# Side chains at the interface of a minibinder and an actinomycete carrier domain

The binder covered a largely helical surface of its target, a carrier domain-containing protein from Actinomycetes. Methionine, valine and leucine side chains formed a nonpolar patch there, bordered by polar and charged residues.

Target sequence: MSADLSTIDDAVRDNLSRVLSKPVDPADFDPDRDLAEGYGLTSMQKVMFLMSACDDTGVALETFTEPDVAAMKTLRDVTDALAGAVAG

Starting minibinder, 94 residues: SEEEARAAYDAQLYLVENEGIFRGDEEALRLLELIRRFRRSRSREDAEEIVRRQRGLLERHANRPRSRGQALRILKKVSRIKRIVLRLAAEAAA

Computed backbone of the complex, before any changes:
Amino acid sequence: MSADLSTIDDAVRDNLSRVLSKPVDPADFDPDRDLAEGYGLTSMQKVMFLMSACDDTGVALETFTEPDVAAMKTLRDVTDALAGAVAG
Amino acid sequence: SEEEARAAYDAQLYLVENEGIFRGDEEALRLLELIRRFRRSRSREDAEEIVRRQRGLLERHANRPRSRGQALRILKKVSRIKRIVLRLAAEAAA
């Protein structure tokens, strides 16, 4: 697997766009905005979004613990976590 | 392999038996039966139906009050089932 950070970021942004009910250009997401407070994601929606991003990047969702997911509060957190999982 | 197909079935059975939101849920039971059929058929049609029904089941329960830990536990099994059935169907078609 050789997905790079740019490819992972694209997948994460695309999947957030698909989960949200309003049309937002994926390029316009603020990578540091809190996902729950800023975009209104429920806990289930957040994990569904993460699962889809994992599928697109080849990461097994099973690699993440509950504390790992809790720490993913922003798009940047998700992208960094996926990049770390691809590397390791 | 038949071990992977059995693992997919066992994962869905675990969800039906151990996750309260799915207790008595007809869609969760129907999905279990579909995976049982897929173990024999290995058809792309059955694998795609499994994935479609998984999505419907998750959307049906997406707004219920739930802990993040419960959501992750459920979705790890769903993700594993999806990967197995899609891979096995692709192998059977090759």

The binder's fourth helix supplied most of the contacts. Its Ala71, Leu72 and Leu75 lay on the nonpolar patch, while its Lys82 and Arg83 formed salt bridges with the target's Asp55 and Glu62. The third helix and the connecting loop lay alongside.

All structures and outcomes here came from computation, not from experiment. Each trial made one change to the incumbent, the best design up to that point, and was judged against it.

## The fourth helix and the nonpolar patch

Trial 1 made A71Y in the fourth helix, and the modelled interface deteriorated. Ala71 had rested against the target's Met44 and Val47, whereas the tyrosine variant could not be placed with confidence. A site that suited a methyl group probably lacked room for a ring, and alanine stayed.

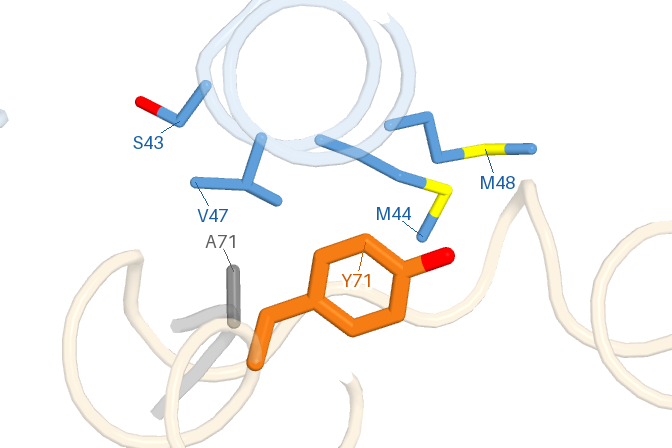
The A71Y change, with the old side chain in gray, the new one in orange, and target residues Ser43, Met44, Val47 and Met48 in blue. The close-ups each come from a single predicted structure, whose polar contacts are dashed; a bond that most other predictions lack is treated as absent in the text.

In trial 2, V78Y, two turns along the helix, left predicted binding about the same. Val78 had only grazed the target's Met51, and tyrosine found no lasting contact. The ring apparently added nothing to the interface, so the incumbent stood.

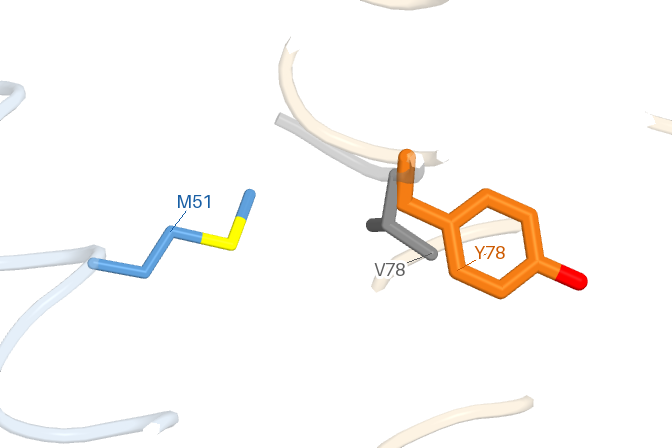
The V78Y change beside the target's Met51.

L75F, in trial 3, made no appreciable difference to the modelled interface. From the middle of the fourth helix, phenylalanine covered the same target residues as leucine: Met44, Val47, Met48 and Met51. The binder's Leu58 lost its contact with Met48, which may have offset any benefit of the larger side chain. Leucine was retained.

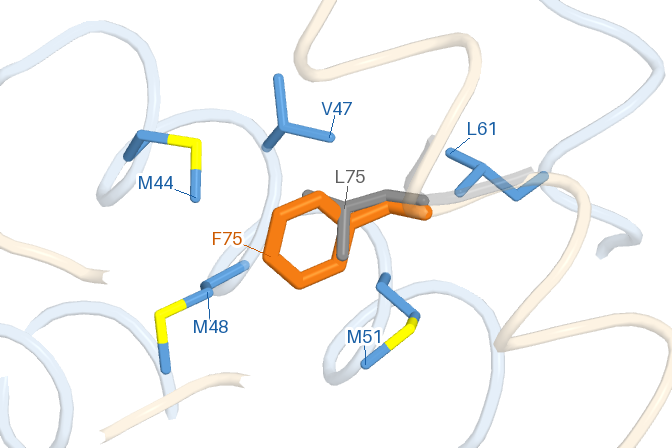
The L75F change among target residues Met44, Val47, Met48, Met51 and Leu61.

Trial 4 introduced S79V one turn further on and was predicted to impair binding. Ser79 had sat against the target's Met51, but the valine variant yielded no reliable binding geometry and was dropped. Valine might seem a natural partner for methionine, yet its branched side chain may have been too wide here.

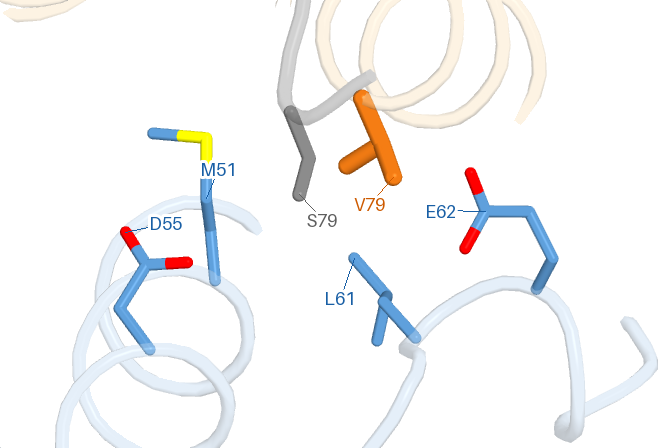
The S79V change with target residues Met51, Asp55, Leu61 and Glu62.

## The margins of the interface

With N63H in the connecting loop, trial 5 left the modelled interface essentially unchanged. Asn63 had brushed the target's Thr42, and histidine brushed both Thr42 and Gln45. Such glancing contacts presumably counted for little, and asparagine remained.

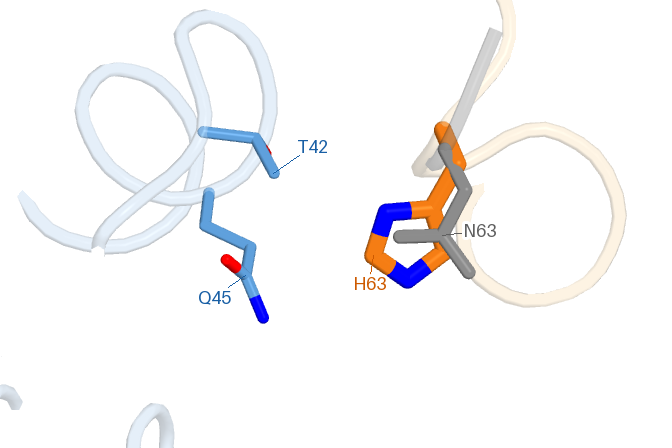
The N63H change near the target's Thr42 and Gln45.

Trial 6 returned to the fourth helix with V78R, and the variant was predicted to bind far more weakly. Valine's light touch on the target's Met51 gave way to a complex too uncertain to interpret. Since tyrosine had been tolerated here, the positive charge seemed a likelier cause than size alone. Valine was kept.

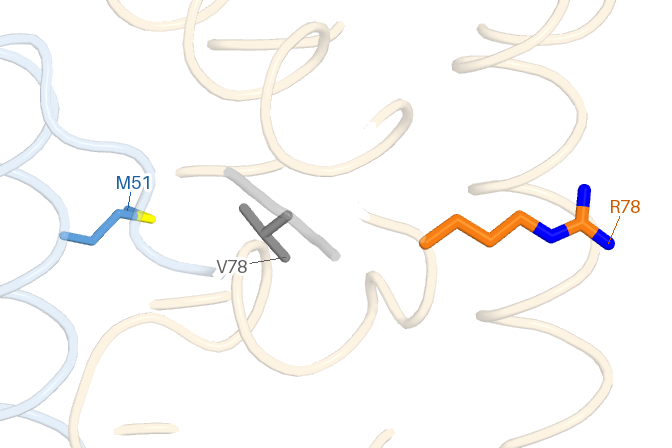
The V78R variant laid onto the earlier design's pose, beside the target's Met51.

R80K, in the same helix, was predicted to impair binding in trial 7. Arg80 had only just reached the target's Glu62, and the lysine variant had no dependable placement despite keeping the charge. So faint a contact did not explain the loss, but arginine stayed.

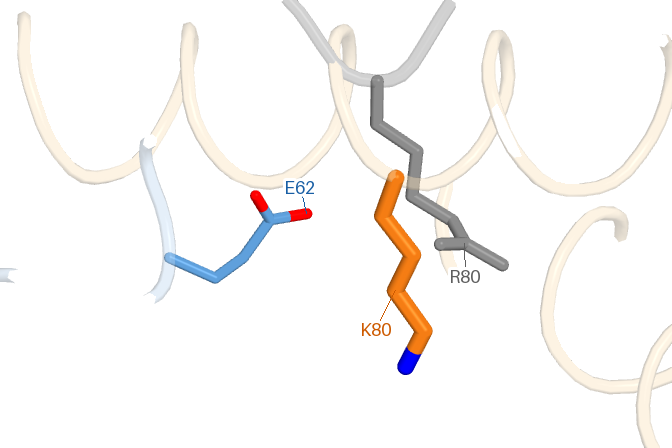
The R80K change next to the target's Glu62.

Trial 8 made R83Y, and the modelled interface deteriorated sharply. From late in the fourth helix, Arg83 had formed a salt bridge with the target's Glu62. Neutral tyrosine could not replace that pairing, which probably explained why no convincing complex emerged. The starting design remained the incumbent.

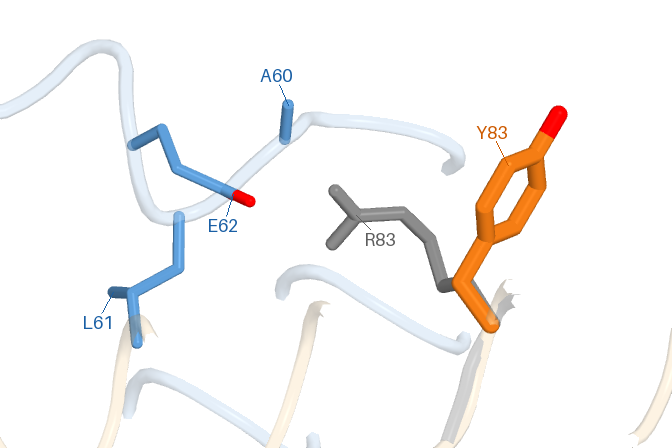
The R83Y variant laid onto the earlier design's pose, with target residues Ala60, Leu61 and Glu62.

In trial 9, R68M, near the start of the fourth helix, was predicted to improve binding. Arg68 had touched the target's Val69 and Ala70 while holding its positive charge close to that of the target's Lys46. Methionine kept the Val69 contact and also settled against Ser43, Lys46 and Glu66. It likely removed a repulsion while still offering a long, flexible chain for packing. This variant became the incumbent.

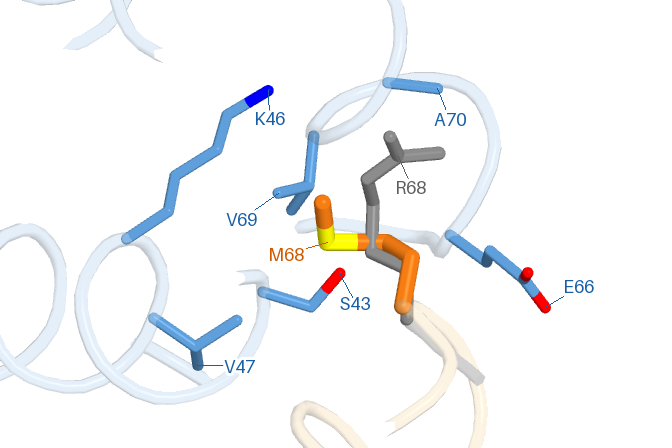
The R68M change among target residues Ser43, Lys46, Val47, Glu66, Val69 and Ala70.

## Around the target's Met48 and Met51

Trial 10 placed L58F in the third helix, giving a variant predicted to bind more weakly. Both side chains met the target's Met48, but contacts shifted elsewhere. The binder's Ala62 lost its backbone hydrogen bond to Thr42, its Ala71 left Ser43, and its Met68 exchanged Lys46 for Val47 and Ala70. The ring seemed to have nudged the binder out of position, and it was not kept.

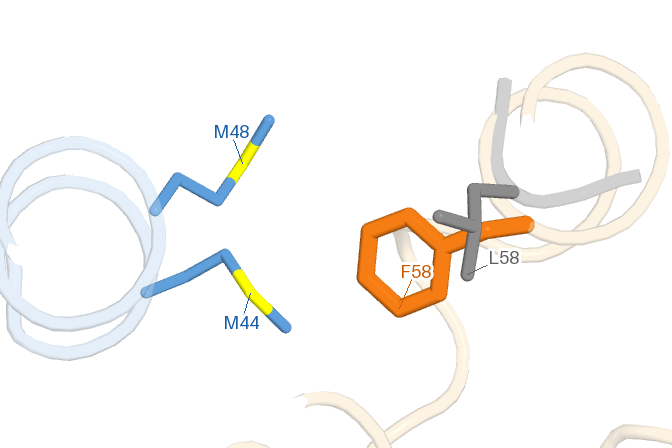
The L58F change with the target's Met44 and Met48, the old binder laid onto the new pose.

S79K followed in trial 11 and was predicted to impair binding severely. In the incumbent, Ser79 lay against the target's Met51 and Leu61; with lysine, the binder could not be positioned reliably. A long, charged side chain was probably a poor fit between those nonpolar neighbors, so serine stayed.

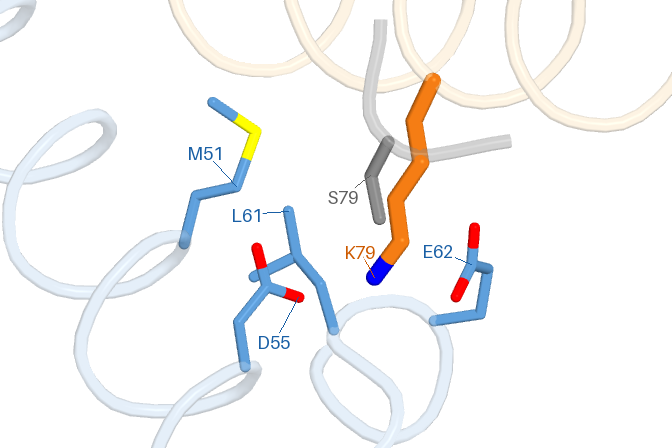
The S79K change with target residues Met51, Asp55, Leu61 and Glu62.

When trial 12 made R55W in the third helix, the modelled interface improved. Arg55 had made no consistent contact, whereas tryptophan spread across the target's Arg18, Val19, Met48, Met51 and Ser52. The binder's Leu72 also gained a contact with Thr65. The broad indole ring appeared to extend the buried surface from a previously idle position, and R55W was carried forward with R68M.

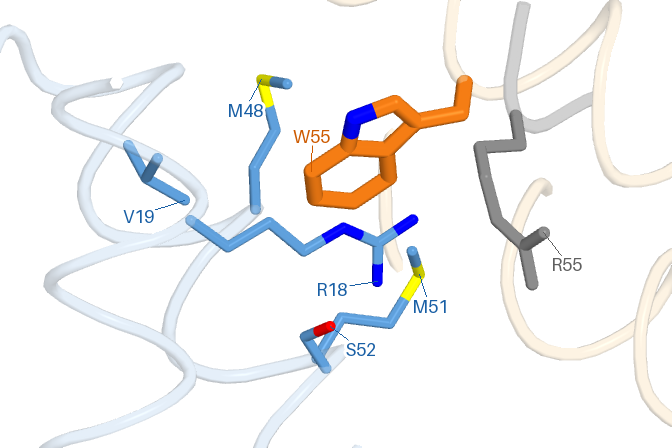
The R55W change with target residues Arg18, Val19, Met48, Met51 and Ser52.

Trial 13, S79Y, gave a design predicted to bind more weakly. Tyrosine kept serine's contact with the target's Met51, added Ala60, Leu61 and Glu62, and hydrogen bonded to the backbone of Val59 and Leu61. However, the binder's Trp55, Ala71 and Leu72 lost their respective contacts with Arg18, Val47 and Leu61. Taken with valine and lysine, this suggested that extra bulk here disturbed the wider fit. Serine was again retained.

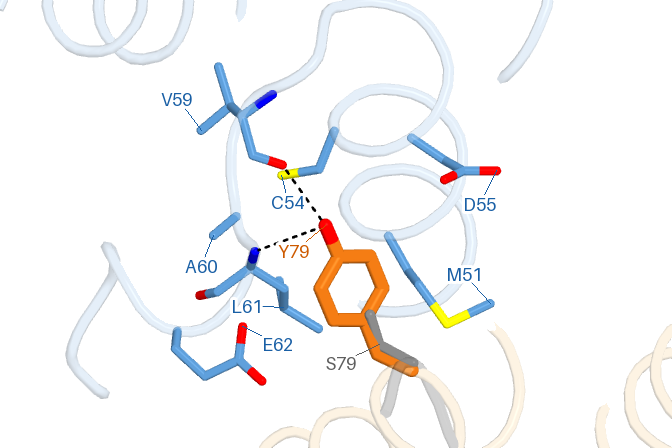
The S79Y change among target residues including Met51, Val59, Ala60, Leu61 and Glu62.

## The connecting loop

The modelled interface deteriorated with A62L in trial 14. Ala62 had made a backbone hydrogen bond to the target's Thr42, and leucine instead leaned on Met44, Gln45 and Met48. The binder's Arg66 lost its hold on Ser43 and Met44, and its Met68 parted from Glu66. Accommodating leucine may have displaced the loop, and the change was set aside.

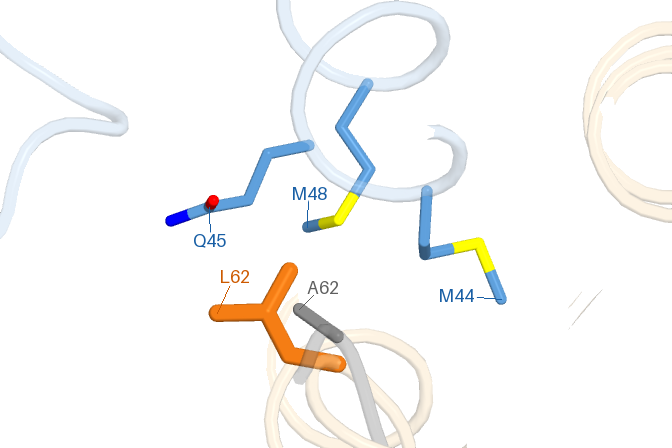
The A62L change facing the target's Met44, Gln45 and Met48.

R66I, in trial 15, was predicted to improve binding. Arg66 had touched the target's Met44 and made a backbone hydrogen bond to Ser43; isoleucine kept only the Met44 contact. The binder's Ala71 and Leu75 also came away from Met44, and its Met68 from Glu66. A compact nonpolar group may have suited the methionine better, although the contacts alone did not account for the gain. R66I joined the incumbent.

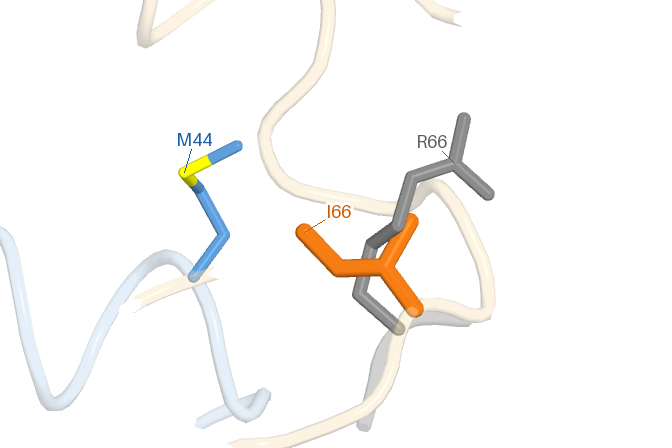
The R66I change beside the target's Met44.

## The leucines of the fourth helix

Trial 16 made L72E, and the variant was predicted to bind much more weakly. Leu72 had nestled among the target's Leu61, Thr65, Glu66 and Val69. Glutamate retained only Glu66 and Val69, and brought its negative charge close to that of Glu66. The binder's Gly69 also lost its backbone hydrogen bond to Glu66, and its Trp55 left Arg18 and Val19. Repulsion and lost nonpolar packing probably acted together, and leucine stayed.

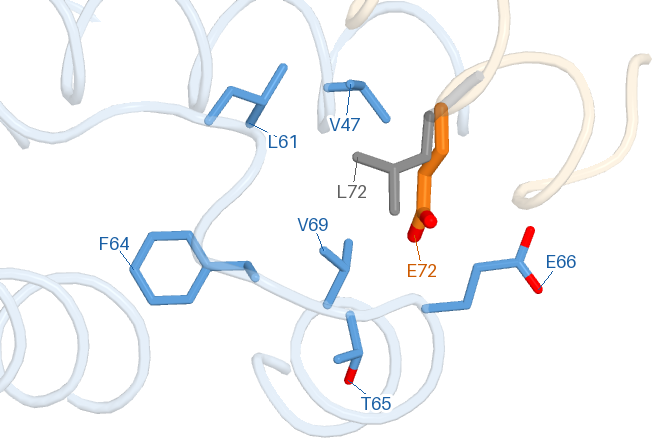
The L72E change among target residues including Leu61, Thr65, Glu66 and Val69.

In trial 17, L75V left predicted binding much as it was. Valine held the target's Val47 and Met51 but no longer reached Met48. The binder's Leu58 and Ile74 gained contacts with Met44, while its Ala71 lost Val47 and its Leu72 lost Leu61. These shifts apparently balanced, and the incumbent kept its leucine.

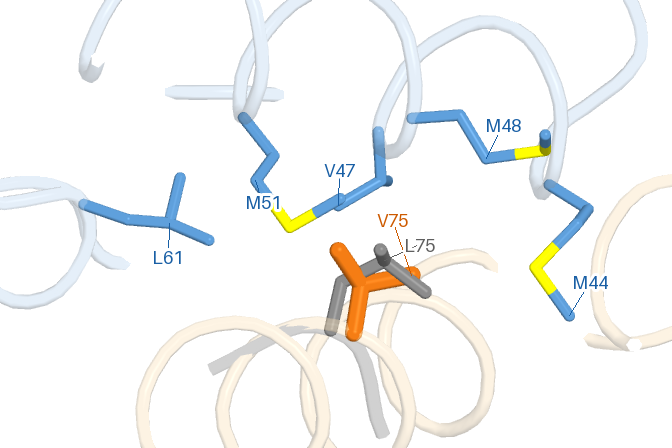
The L75V change among target residues Met44, Val47, Met48, Met51 and Leu61.

## The interface as a whole

The best design carried R55W/R66I/R68M. Its complex was modelled with confidence, and it was predicted to bind far more tightly than the start.

Final sequence: SEEEARAAYDAQLYLVENEGIFRGDEEALRLLELIRRFRRSRSREDAEEIVRRQWGLLERHANRPISMGQALRILKKVSRIKRIVLRLAAEAAA

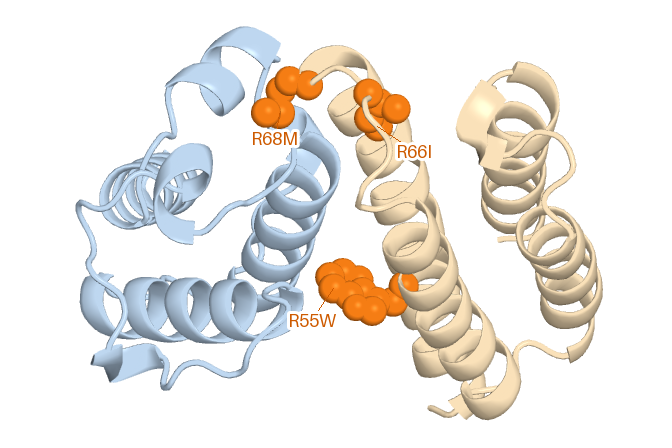
The final complex, with the target in pale blue, the binder in pale orange, and the side chains that differ from the start (R55W/R66I/R68M) as orange spheres.

The predictions favored a broad nonpolar face on the binder: tryptophan at 55 over the target's Val19, Met48 and Met51, isoleucine at 66 against Met44, uncharged methionine at 68 beside Lys46, and leucine at 72 against Leu61 and Val69. Binder position 75 accepted valine, leucine or phenylalanine about equally, while positions 62, 71 and 79 did best with their small alanine or serine side chains.

Around that face, the favored design paired its Lys82 and Arg83 with the target's Asp55 and Glu62, and its Lys76 hydrogen bonded to the backbone of Phe64. Its Ala62 and Gly69 added backbone hydrogen bonds to Thr42 and Glu66. Of the side chains in this polar border, those of Lys76 and Lys82 were never varied, so their value rested on the modelled contacts alone.

The predictions argued against placing like charges beside the target's Lys46 or Glu66, adding positive charge at binder positions 78 or 79, enlarging Leu58 to phenylalanine, or giving up the arginines at 80 and 83. Extra bulk was favored where it reached uncovered target surface and left the existing contacts intact.